An arginine stood on a strand of the target, a DUF1653 domain-containing protein, in a site rich in aromatic rings. A nanobody of 122 residues was fitted to this site one mutation at a time, each made on the best design so far, called the parent sequence. Every structure and outcome was computed, and none was confirmed by experiment.

Target sequence: MNLPAPAVPGIYRHYKGQRYRVLGTARHSETLEPMVVYQALYGEHGLWVRPAAMFAETVDLHGTPTARFALEQAEADPAGNTPAPAGMNP

Starting nanobody: EVQLVESGGGVVQPGGSLRLSCAASGFTFSDYGMYWYRQAAGIERELIASILDDGRTTYADSVKGRFTISRDNSENTMYLQMNSLRAEDTGLYYCVKPLNDDSDDLTLSGVWGQGTLVTVSS

In silico complex, binder last:
């Protein structure tokens, strides 16, 4: 089984310009599909999920390949295994 | 209740100008990005311009350099200045408030106004 690499927790910019905080990757309880969990940094700061493959894809913006979500600042998990702290503790 | 009311549409000759307005109510307007879409007969809705809550704008290539999106947060109003109009700009123009701004298709994840008709006579 080839599982996609989890999205790095941190601040991402969507190609439409808004920013989101990725909290982590979950698995769909029935299908096992990896789902990125993220929070809008605008409006009411809603929580969203998206399939990890779709989160990581490149989209075509008027002939220009663009990341759907571009990492701007990584946040480390509580164990310190990533380049930046996430601020979350178990 | 979220409400979006477009105005300013009409009939104009090629090369002319129109200014569209979108009056918004029922939500904190300054917290959200806002969008203009258009729809010509028989064609899918097209995103033509966006303006984020911080003022950053984007445009479709088809309108870049001719259209200008702006907002006045004190009046809860978004605008679209349309210059150098062409026959292919004819259509129904909608303002849209996102629920989920990362969606490629705001039909489900946005609130839409009724639209204002722009007709560019050929």
């Amino acid at each position: 089984m080839n599982l996609p690499a989890p999205a790095v927790p941190g601040i991402y910019r969507h190609y439409k310009g808004q920013r989101y905080r990725v909290l982590g990757t979950a698995r769909h309880s029935e299908t096992l599909e990896p789902m990125v969990v993220y929070q809008a940094l605008y409006g009411e700061h809603g929580l969203w999920v998206r399939p990890a493959a779709m989160f990581a894809e490149t989209v075509d913006l008027h002939g220009t390949p663009t990341a759907r979500f571009a990492l701007e600042q990584a946040e480390a998990d509580p164990a310190g295994n990533t380049p930046a702290p996430a601020g979350m503790n178990p | 209740e979220v409400q979006l009311v477009e105005s300013g549409g009409g009939v104009v000759q090629p090369g002319g100008s129109l200014r569209l307005s979108c009056a918004a109510s029922g939500f904190t307007f300054s917290d959200y990005g806002m969008y203009w879409y258009r729809q010509a007969a028989g064609i899918e809705r097209e995103l033509i311009a966006s303006i984020l809550d911080d003022g950053r704008t984007t445009y479709a290539d088809s309108v870049k350099g001719r259209f200008t999106i702006s907002r006045d947060n004190s009046e809860n109003t978004m605008y679209l200045q349309m210059n150098s109009l062409r026959a292919e700009d004819t259509g129904l123009y909608y303002c849209v408030k996102p629920l989920n701004d990362d969606s490629d298709d705001l039909t489900l994840s946005g609130v839409w106004g009724q639209g204002t008709l722009v007709t560019v006579s050929s």

Residues were numbered sequentially along each chain, not by an antibody convention, which made that arginine R50. In the starting model, the binder's CDR3 loop presented N100, D101, D102, S103 and D104 to R50 and its surroundings. CDR1 met the target at K16 and G43, and CDR2 met it at G17 and Q18.

## Trial 1: D102→W

The binder was changed by D102→W in CDR3, and what followed for predicted binding was impairment. The aspartate had formed a salt bridge with the target's R50 and a hydrogen bond to Y38, while lying against H14, Y20, Y38 and F69. Its backbone had also bonded to H14, Y20 and R50. The variant could not be placed reliably, but a large, uncharged indole probably fitted poorly where a small anion had been.

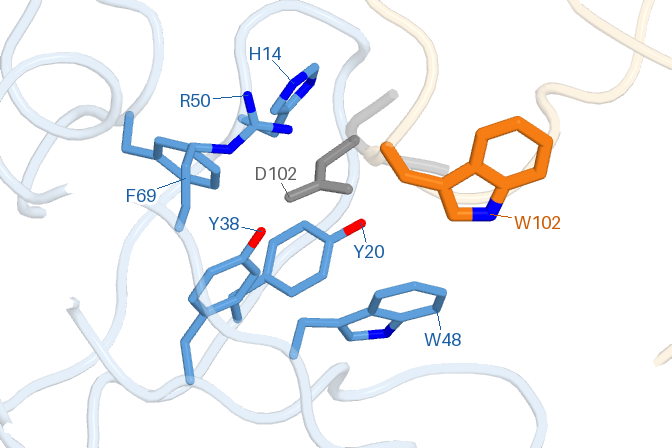
D102→W, with the old side chain in gray, the new one in orange, and target residues H14, Y20, Y38, R50 and F69 in blue. Throughout, dashed lines are the polar contacts of just the one model drawn; the description keeps to bonds found in a majority of the models.

## Trial 2: D102→F

When the binder took on D102→F, the computed result was a loss of binding. No dependable pose emerged. Phenylalanine could in principle stack with the target's Y20, Y38 or F69, but it could replace neither the charge facing R50 nor the hydrogen bond to Y38. Those polar contacts appeared to matter more than an additional ring.

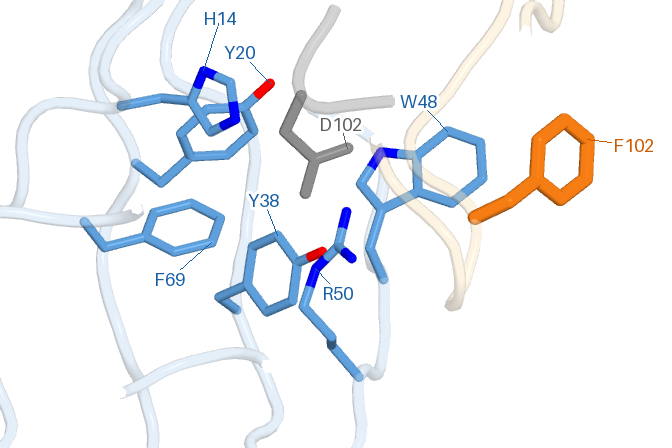
D102→F, laid onto the parent pose, with target residues H14, Y20, Y38, R50 and F69.

## Trial 3: D102→L

Variant D102→L was predicted to be affinity-lowering. Its placement on the target was also uncertain. Leucine branches at the same carbon as aspartate and is smaller than either aromatic residue, so bulk alone was an unlikely explanation. All three mutations removed the carboxylate that paired with the target's R50, the simplest common cause to infer.

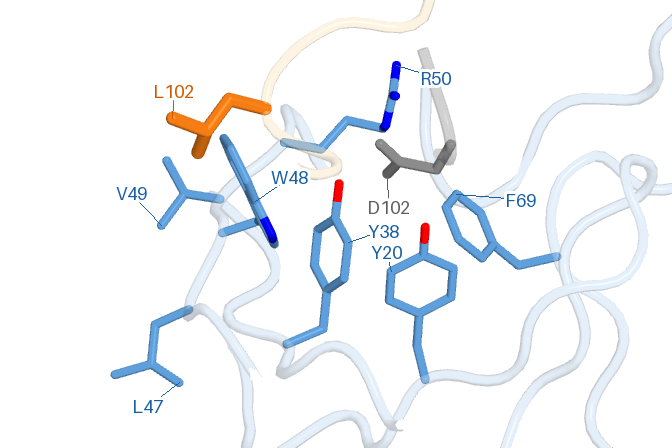
D102→L, superimposed on the parent pose, with target residues Y20, Y38, W48, R50 and F69.

## Trial 4: D104→M

For modelled binding to the target, D104→M was harmful. This CDR3 aspartate had engaged two loop residues of the target, Y15 through a hydrogen bond and R68 through a salt bridge. The methionine variant gave no trustworthy arrangement to inspect. Its neutral thioether was presumably a poor partner for the arginine.

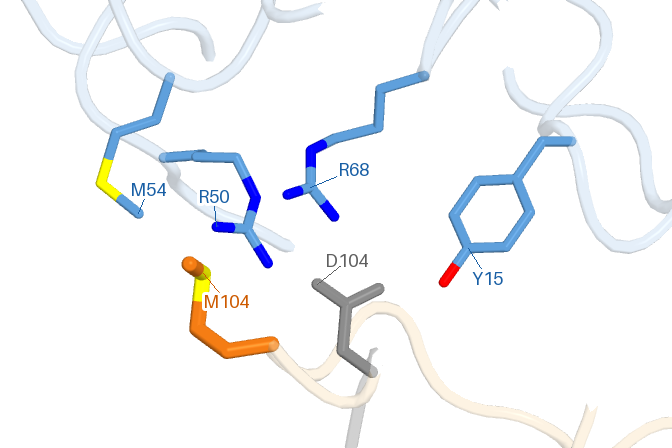
D104→M beside target residues Y15, R50, M54 and R68.

## Trial 5: D101→P

In the D101→P variant, the binder's predicted hold on the target was weaker. D101 in CDR3 had made backbone hydrogen bonds to the target's K16 and Y42, bonded to Q18, and rested against Q18 and Y42. Proline removes the polar side chain and restricts the backbone. Either change could have disturbed the loop, and the pose was too uncertain to distinguish them.

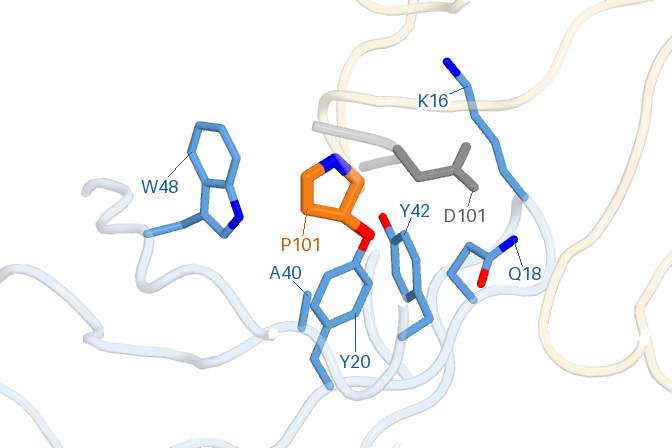
D101→P among target residues K16, Q18, Y20, Y42 and W48.

## Trial 6: G33→A

As far as computed binding went, G33→A in CDR1 was beneficial. Glycine had only grazed the target's Q18, whereas alanine lay against G17 and made a backbone hydrogen bond to Q18. Nearby, the binder's D31 gained contact with target Y42, and its Y32 bonded to the backbone of target G43, although its Y35 no longer leaned on target K16.

The added methyl group may have filled a small gap while steadying a backbone that glycine had left flexible. A33 was carried forward into the parent sequence.

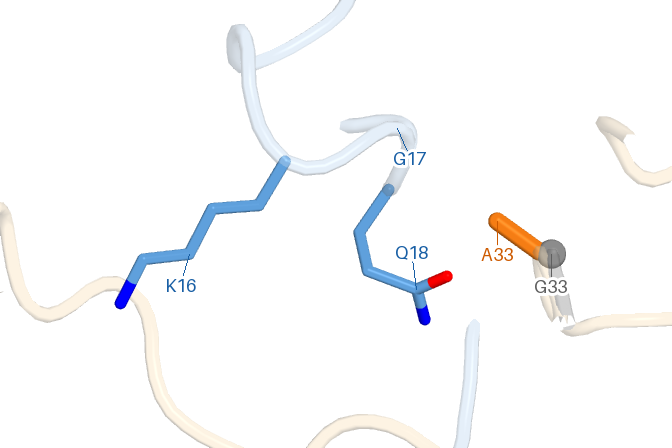
G33→A, with the old binder laid onto the new pose, near target residues K16, G17 and Q18.

## Trial 7: D104→H

The new parent sequence was changed by D104→H, and predicted binding was impaired. Here the aspartate had a backbone hydrogen bond to the target's Y15 and still paired with R68. The variant's position could not be established. Histidine can form hydrogen bonds but offers no negative charge, which suggested that polarity alone was insufficient opposite this arginine.

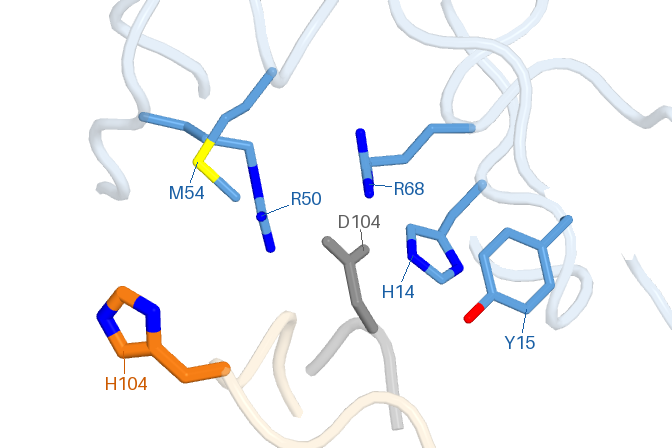
D104→H, overlaid on the parent pose, with target residues H14, Y15, R50 and R68.

## Trial 8: N100→I

Giving the binder N100→I resulted in a modelled loss of binding. In the parent sequence, this CDR3 asparagine simply rested against the target's Y42, a contact that a hydrophobic residue might also have made. The variant had no reliable pose, and the old contact did not explain the result. One possibility was that the β-branched isoleucine suited the loop's conformation poorly.

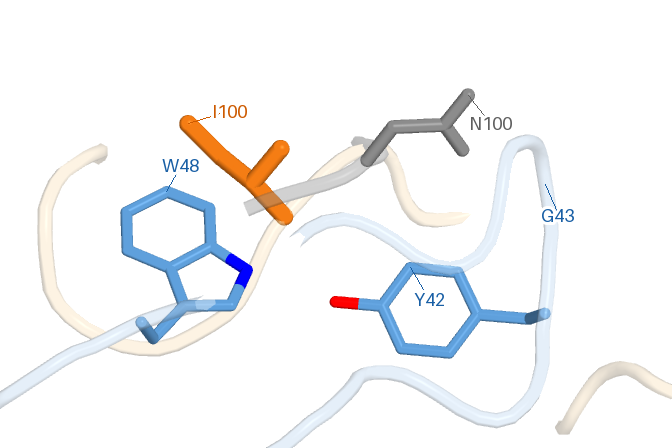
N100→I next to target residues Y42, G43 and W48.

## Trial 9: D101→M

Variant D101→M was classed by prediction as affinity-lowering. Methionine kept the aspartate's contact with the target's W48, but the backbone hydrogen bonds to Y20 and Y42 disappeared. Farther along CDR3, S103 lost a hydrogen bond to target K16, and D104 lost its backbone bond to target Y15. The aspartate thus seemed to help position the surrounding loop, a role that a longer, nonpolar chain did not fill.

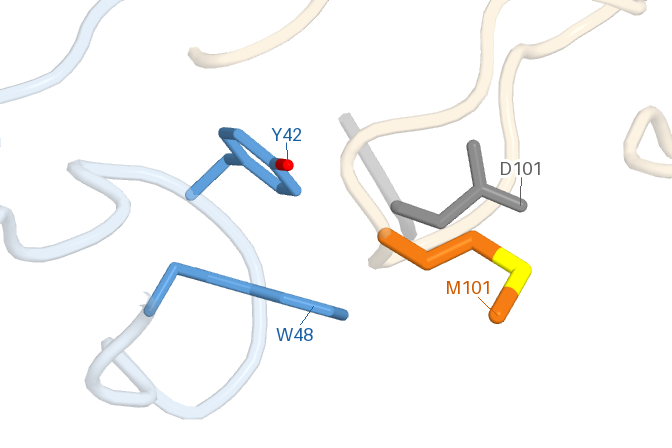
D101→M with target residues Y42 and W48.

## Trial 10: A33→I

For predicted binding, A33→I was harmful. Isoleucine preserved both the contact with the target's G17 and the backbone hydrogen bond to Q18, and it added packing against Q18. The contacts therefore did not account for the decline. Since alanine had fared better than both glycine and isoleucine, this CDR1 position appeared to suit a side chain about the size of a methyl group.

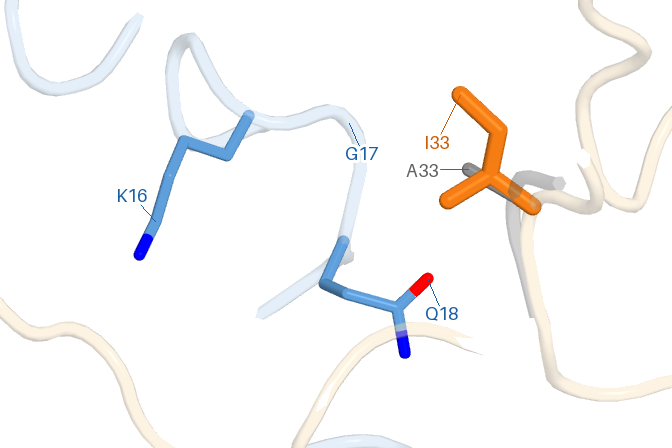
A33→I alongside target residues K16, G17 and Q18.

## Trial 11: P98→D

With P98→D, the binder's computed grip on the target was weaker. The proline, near the start of CDR3, had lain against the target's Q18. No convincing placement was found for the variant. Exchanging a rigid ring for a charged side chain may have cost both that contact and a restraint on the loop's shape.

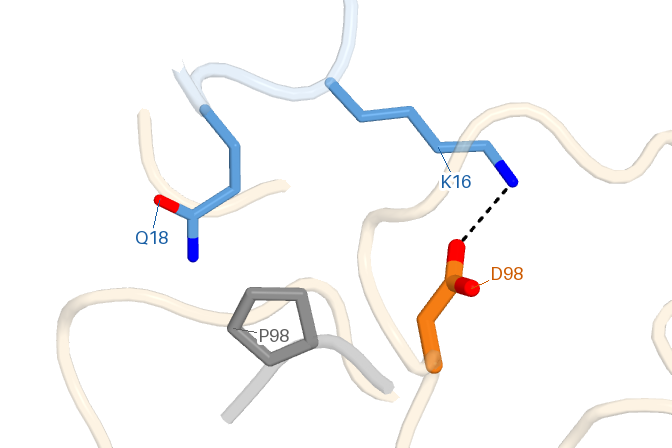
P98→D near target residues K16 and Q18.

## Trial 12: L52→F

In terms of predicted binding, L52→F in CDR2 was about neutral. Leucine had touched the target's R13 and G17, and phenylalanine kept both contacts while also reaching K16. There seemed to be room for a larger hydrophobic group, but the extra contact brought no clear advantage. The parent sequence retained leucine.

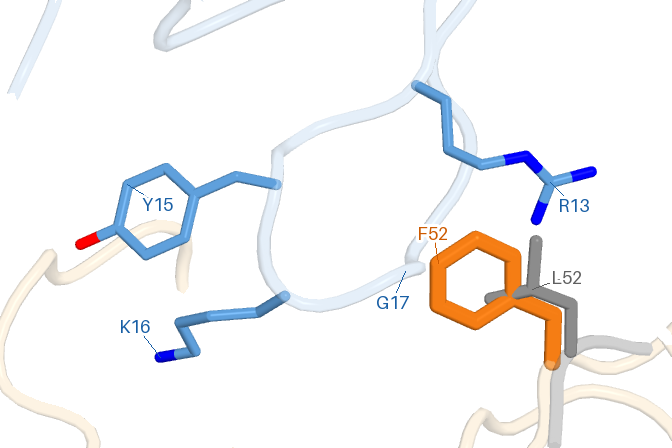
L52→F with target residues R13, Y15, K16 and G17.

## Trial 13: D104→G

The binder was altered by D104→G, and an impairment of modelled binding followed. Glycine kept the backbone hydrogen bond to the target's Y15 but gave up the salt bridge with R68, and the binder's S103 lost a hydrogen bond to target K16. Because glycine could hardly have caused crowding, the result again pointed to the missing charge, although added flexibility may have contributed.

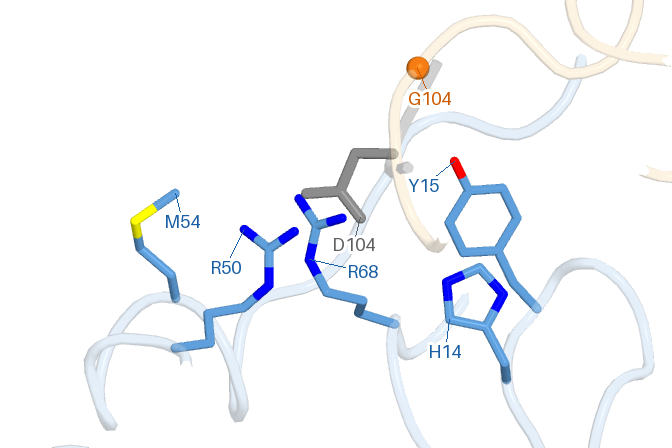
D104→G beside target residues H14, Y15, R50 and R68.

## Trial 14: S103→A

When the binder took on S103→A, the result was a large improvement in predicted binding. This CDR3 serine had bonded to the target's K16 through both its backbone and its side chain, and alanine kept only the backbone bond. The binder also shifted on the target. Its D31 gained a backbone hydrogen bond to target Q18, along with packing against G43 and a bond to that residue's backbone. In exchange, the binder's Y32 lost its bond to G43, and its A33 lost the contacts with G17 and Q18.

Losing a hydrogen bond did not itself explain the gain. More plausibly, removing the hydroxyl let the loops settle into a better overall fit. A103 joined A33 in the parent sequence.

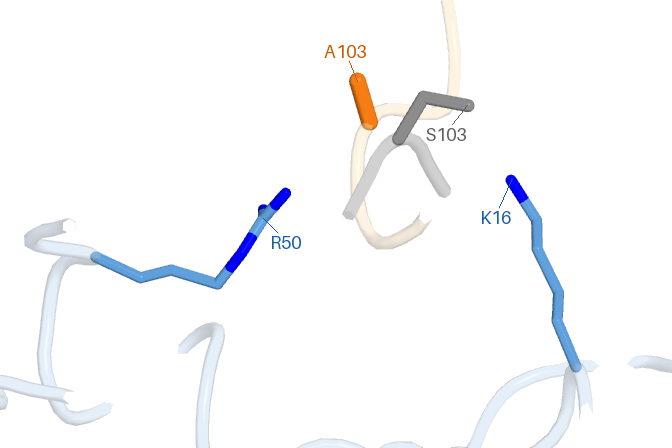
S103→A with target residues K16 and R50.

## Trial 15: N100→D

Variant N100→D was computed to be strongly affinity-lowering. In the new parent pose, the asparagine made hydrogen bonds to the target's Y20, Y38 and Y42 and lay against W48. Aspartate merely touched Y42. The binder moved, and its D31 lost the recently gained contacts with target Q18 and G43, while its Y32 and A33 picked up contacts in that region.

The two side chains have nearly the same shape, but only the amide can donate hydrogen bonds. Losing that ability, or placing another negative charge beside the binder's D101 and D102, probably disrupted the bonding to the tyrosines.

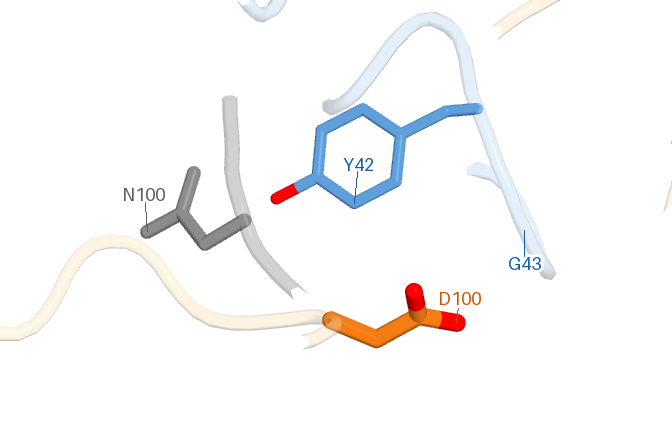
N100→D, with the old binder superimposed on the new pose, near target residues Y42 and G43.

## Trial 16: D31→E

For expected binding to the target, D31→E in CDR1 was very harmful. Glutamate still touched the target's Y42 and bonded to the backbone of G43, and it added a hydrogen bond to H45. However, the backbone bond to Q18 and the packing against G43 were lost, and the pose changed. The binder's A33 regained its contacts with target G17 and Q18, and its Y32 traded packing for a hydrogen bond at G43, but its Y35 and L52 both parted from target K16. One extra methylene group seemed enough to displace the binder from its better fit.

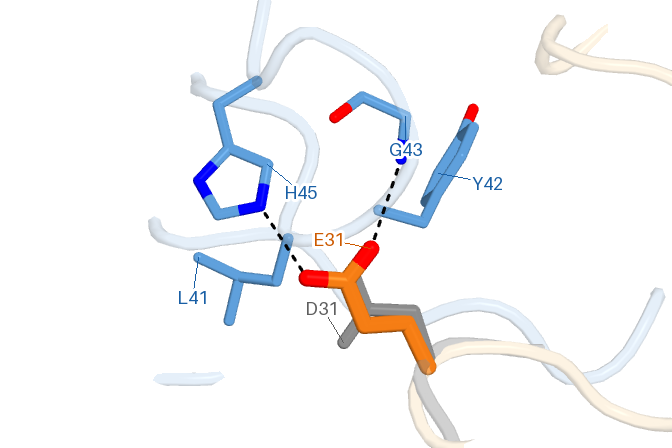
D31→E, with the old binder overlaid on the new pose, beside target residues L41, Y42, G43 and H45.

## Trial 17: D104→Y

In the D104→Y variant, the binder's predicted hold was far weaker. The aspartate had lain near the target's like-charged E57 while maintaining its salt bridge with R68. Tyrosine would have removed both the repulsion and the attraction, and it yielded no credible pose. Taken with methionine, histidine and glycine, it suggested that pairing with R68 outweighed any cost of approaching E57.

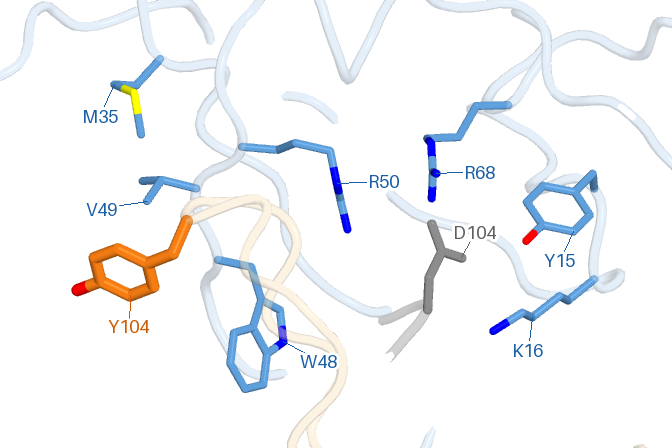
D104→Y, laid onto the parent pose, with target residues Y15, K16, W48, R50 and R68.

## Trial 18: D101→P

As far as modelled binding went, D101→P, now made alongside A33 and A103, was severely detrimental. Proline kept the backbone bond to the target's K16 and the packing against Q18 and Y42, but lost the hydrogen bonds to those last two residues. The binder's D31 also lost contacts with target Q18, Y42 and G43. Its L52 gained contact with target G17, while its R56 came near the like-charged target R13. Proline had now fared worse in two backgrounds, suggesting that packing could not replace the aspartate's hydrogen bonds.

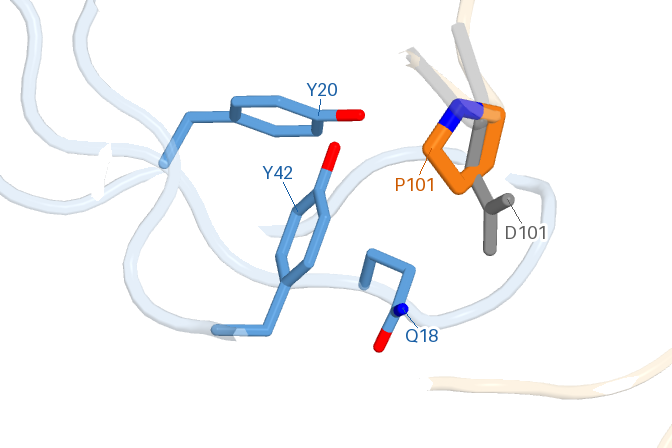
D101→P with target residues Q18, Y20 and Y42.

## The resulting design

The best design carried G33→A and S103→A. Its predicted binding was far better than that of the starting nanobody, and its interface was modelled with confidence.

Final sequence: EVQLVESGGGVVQPGGSLRLSCAASGFTFSDYAMYWYRQAAGIERELIASILDDGRTTYADSVKGRFTISRDNSENTMYLQMNSLRAEDTGLYYCVKPLNDDADDLTLSGVWGQGTLVTVSS

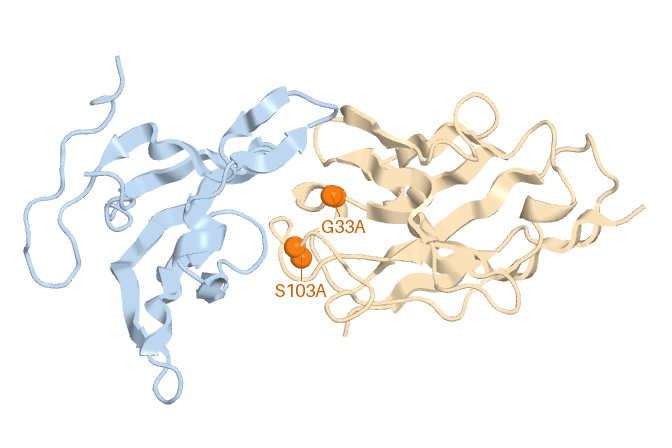
The whole final complex, with the target in pale blue, the binder in pale orange, and the side chains from G33→A and S103→A as orange spheres.

The predictions favored a binder whose CDR3 carried the interface with short, polar side chains, despite the many aromatic rings on the target. Aspartate at 102 paired with the target's R50 and R68 and bonded to H14 and Y38, and aspartate at 104 also paired with R68. Asparagine at 100 offered a neutral amide to target Y20, Y38 and Y42, while aspartate at 101 tied the loop to K16, Q18 and Y42.

Around this core, the models preferred alanine at binder positions 33 and 103, proline at 98, and the shorter acid at 31, whereas position 52 accepted leucine or phenylalanine. They disfavored removing the carboxylate at 101, 102 or 104, placing isoleucine or aspartate at 100, and lengthening the side chain at 31 or going from alanine to isoleucine at 33. An added contact did not reliably improve predicted binding, which appeared to depend more on how the loops sat together on the target.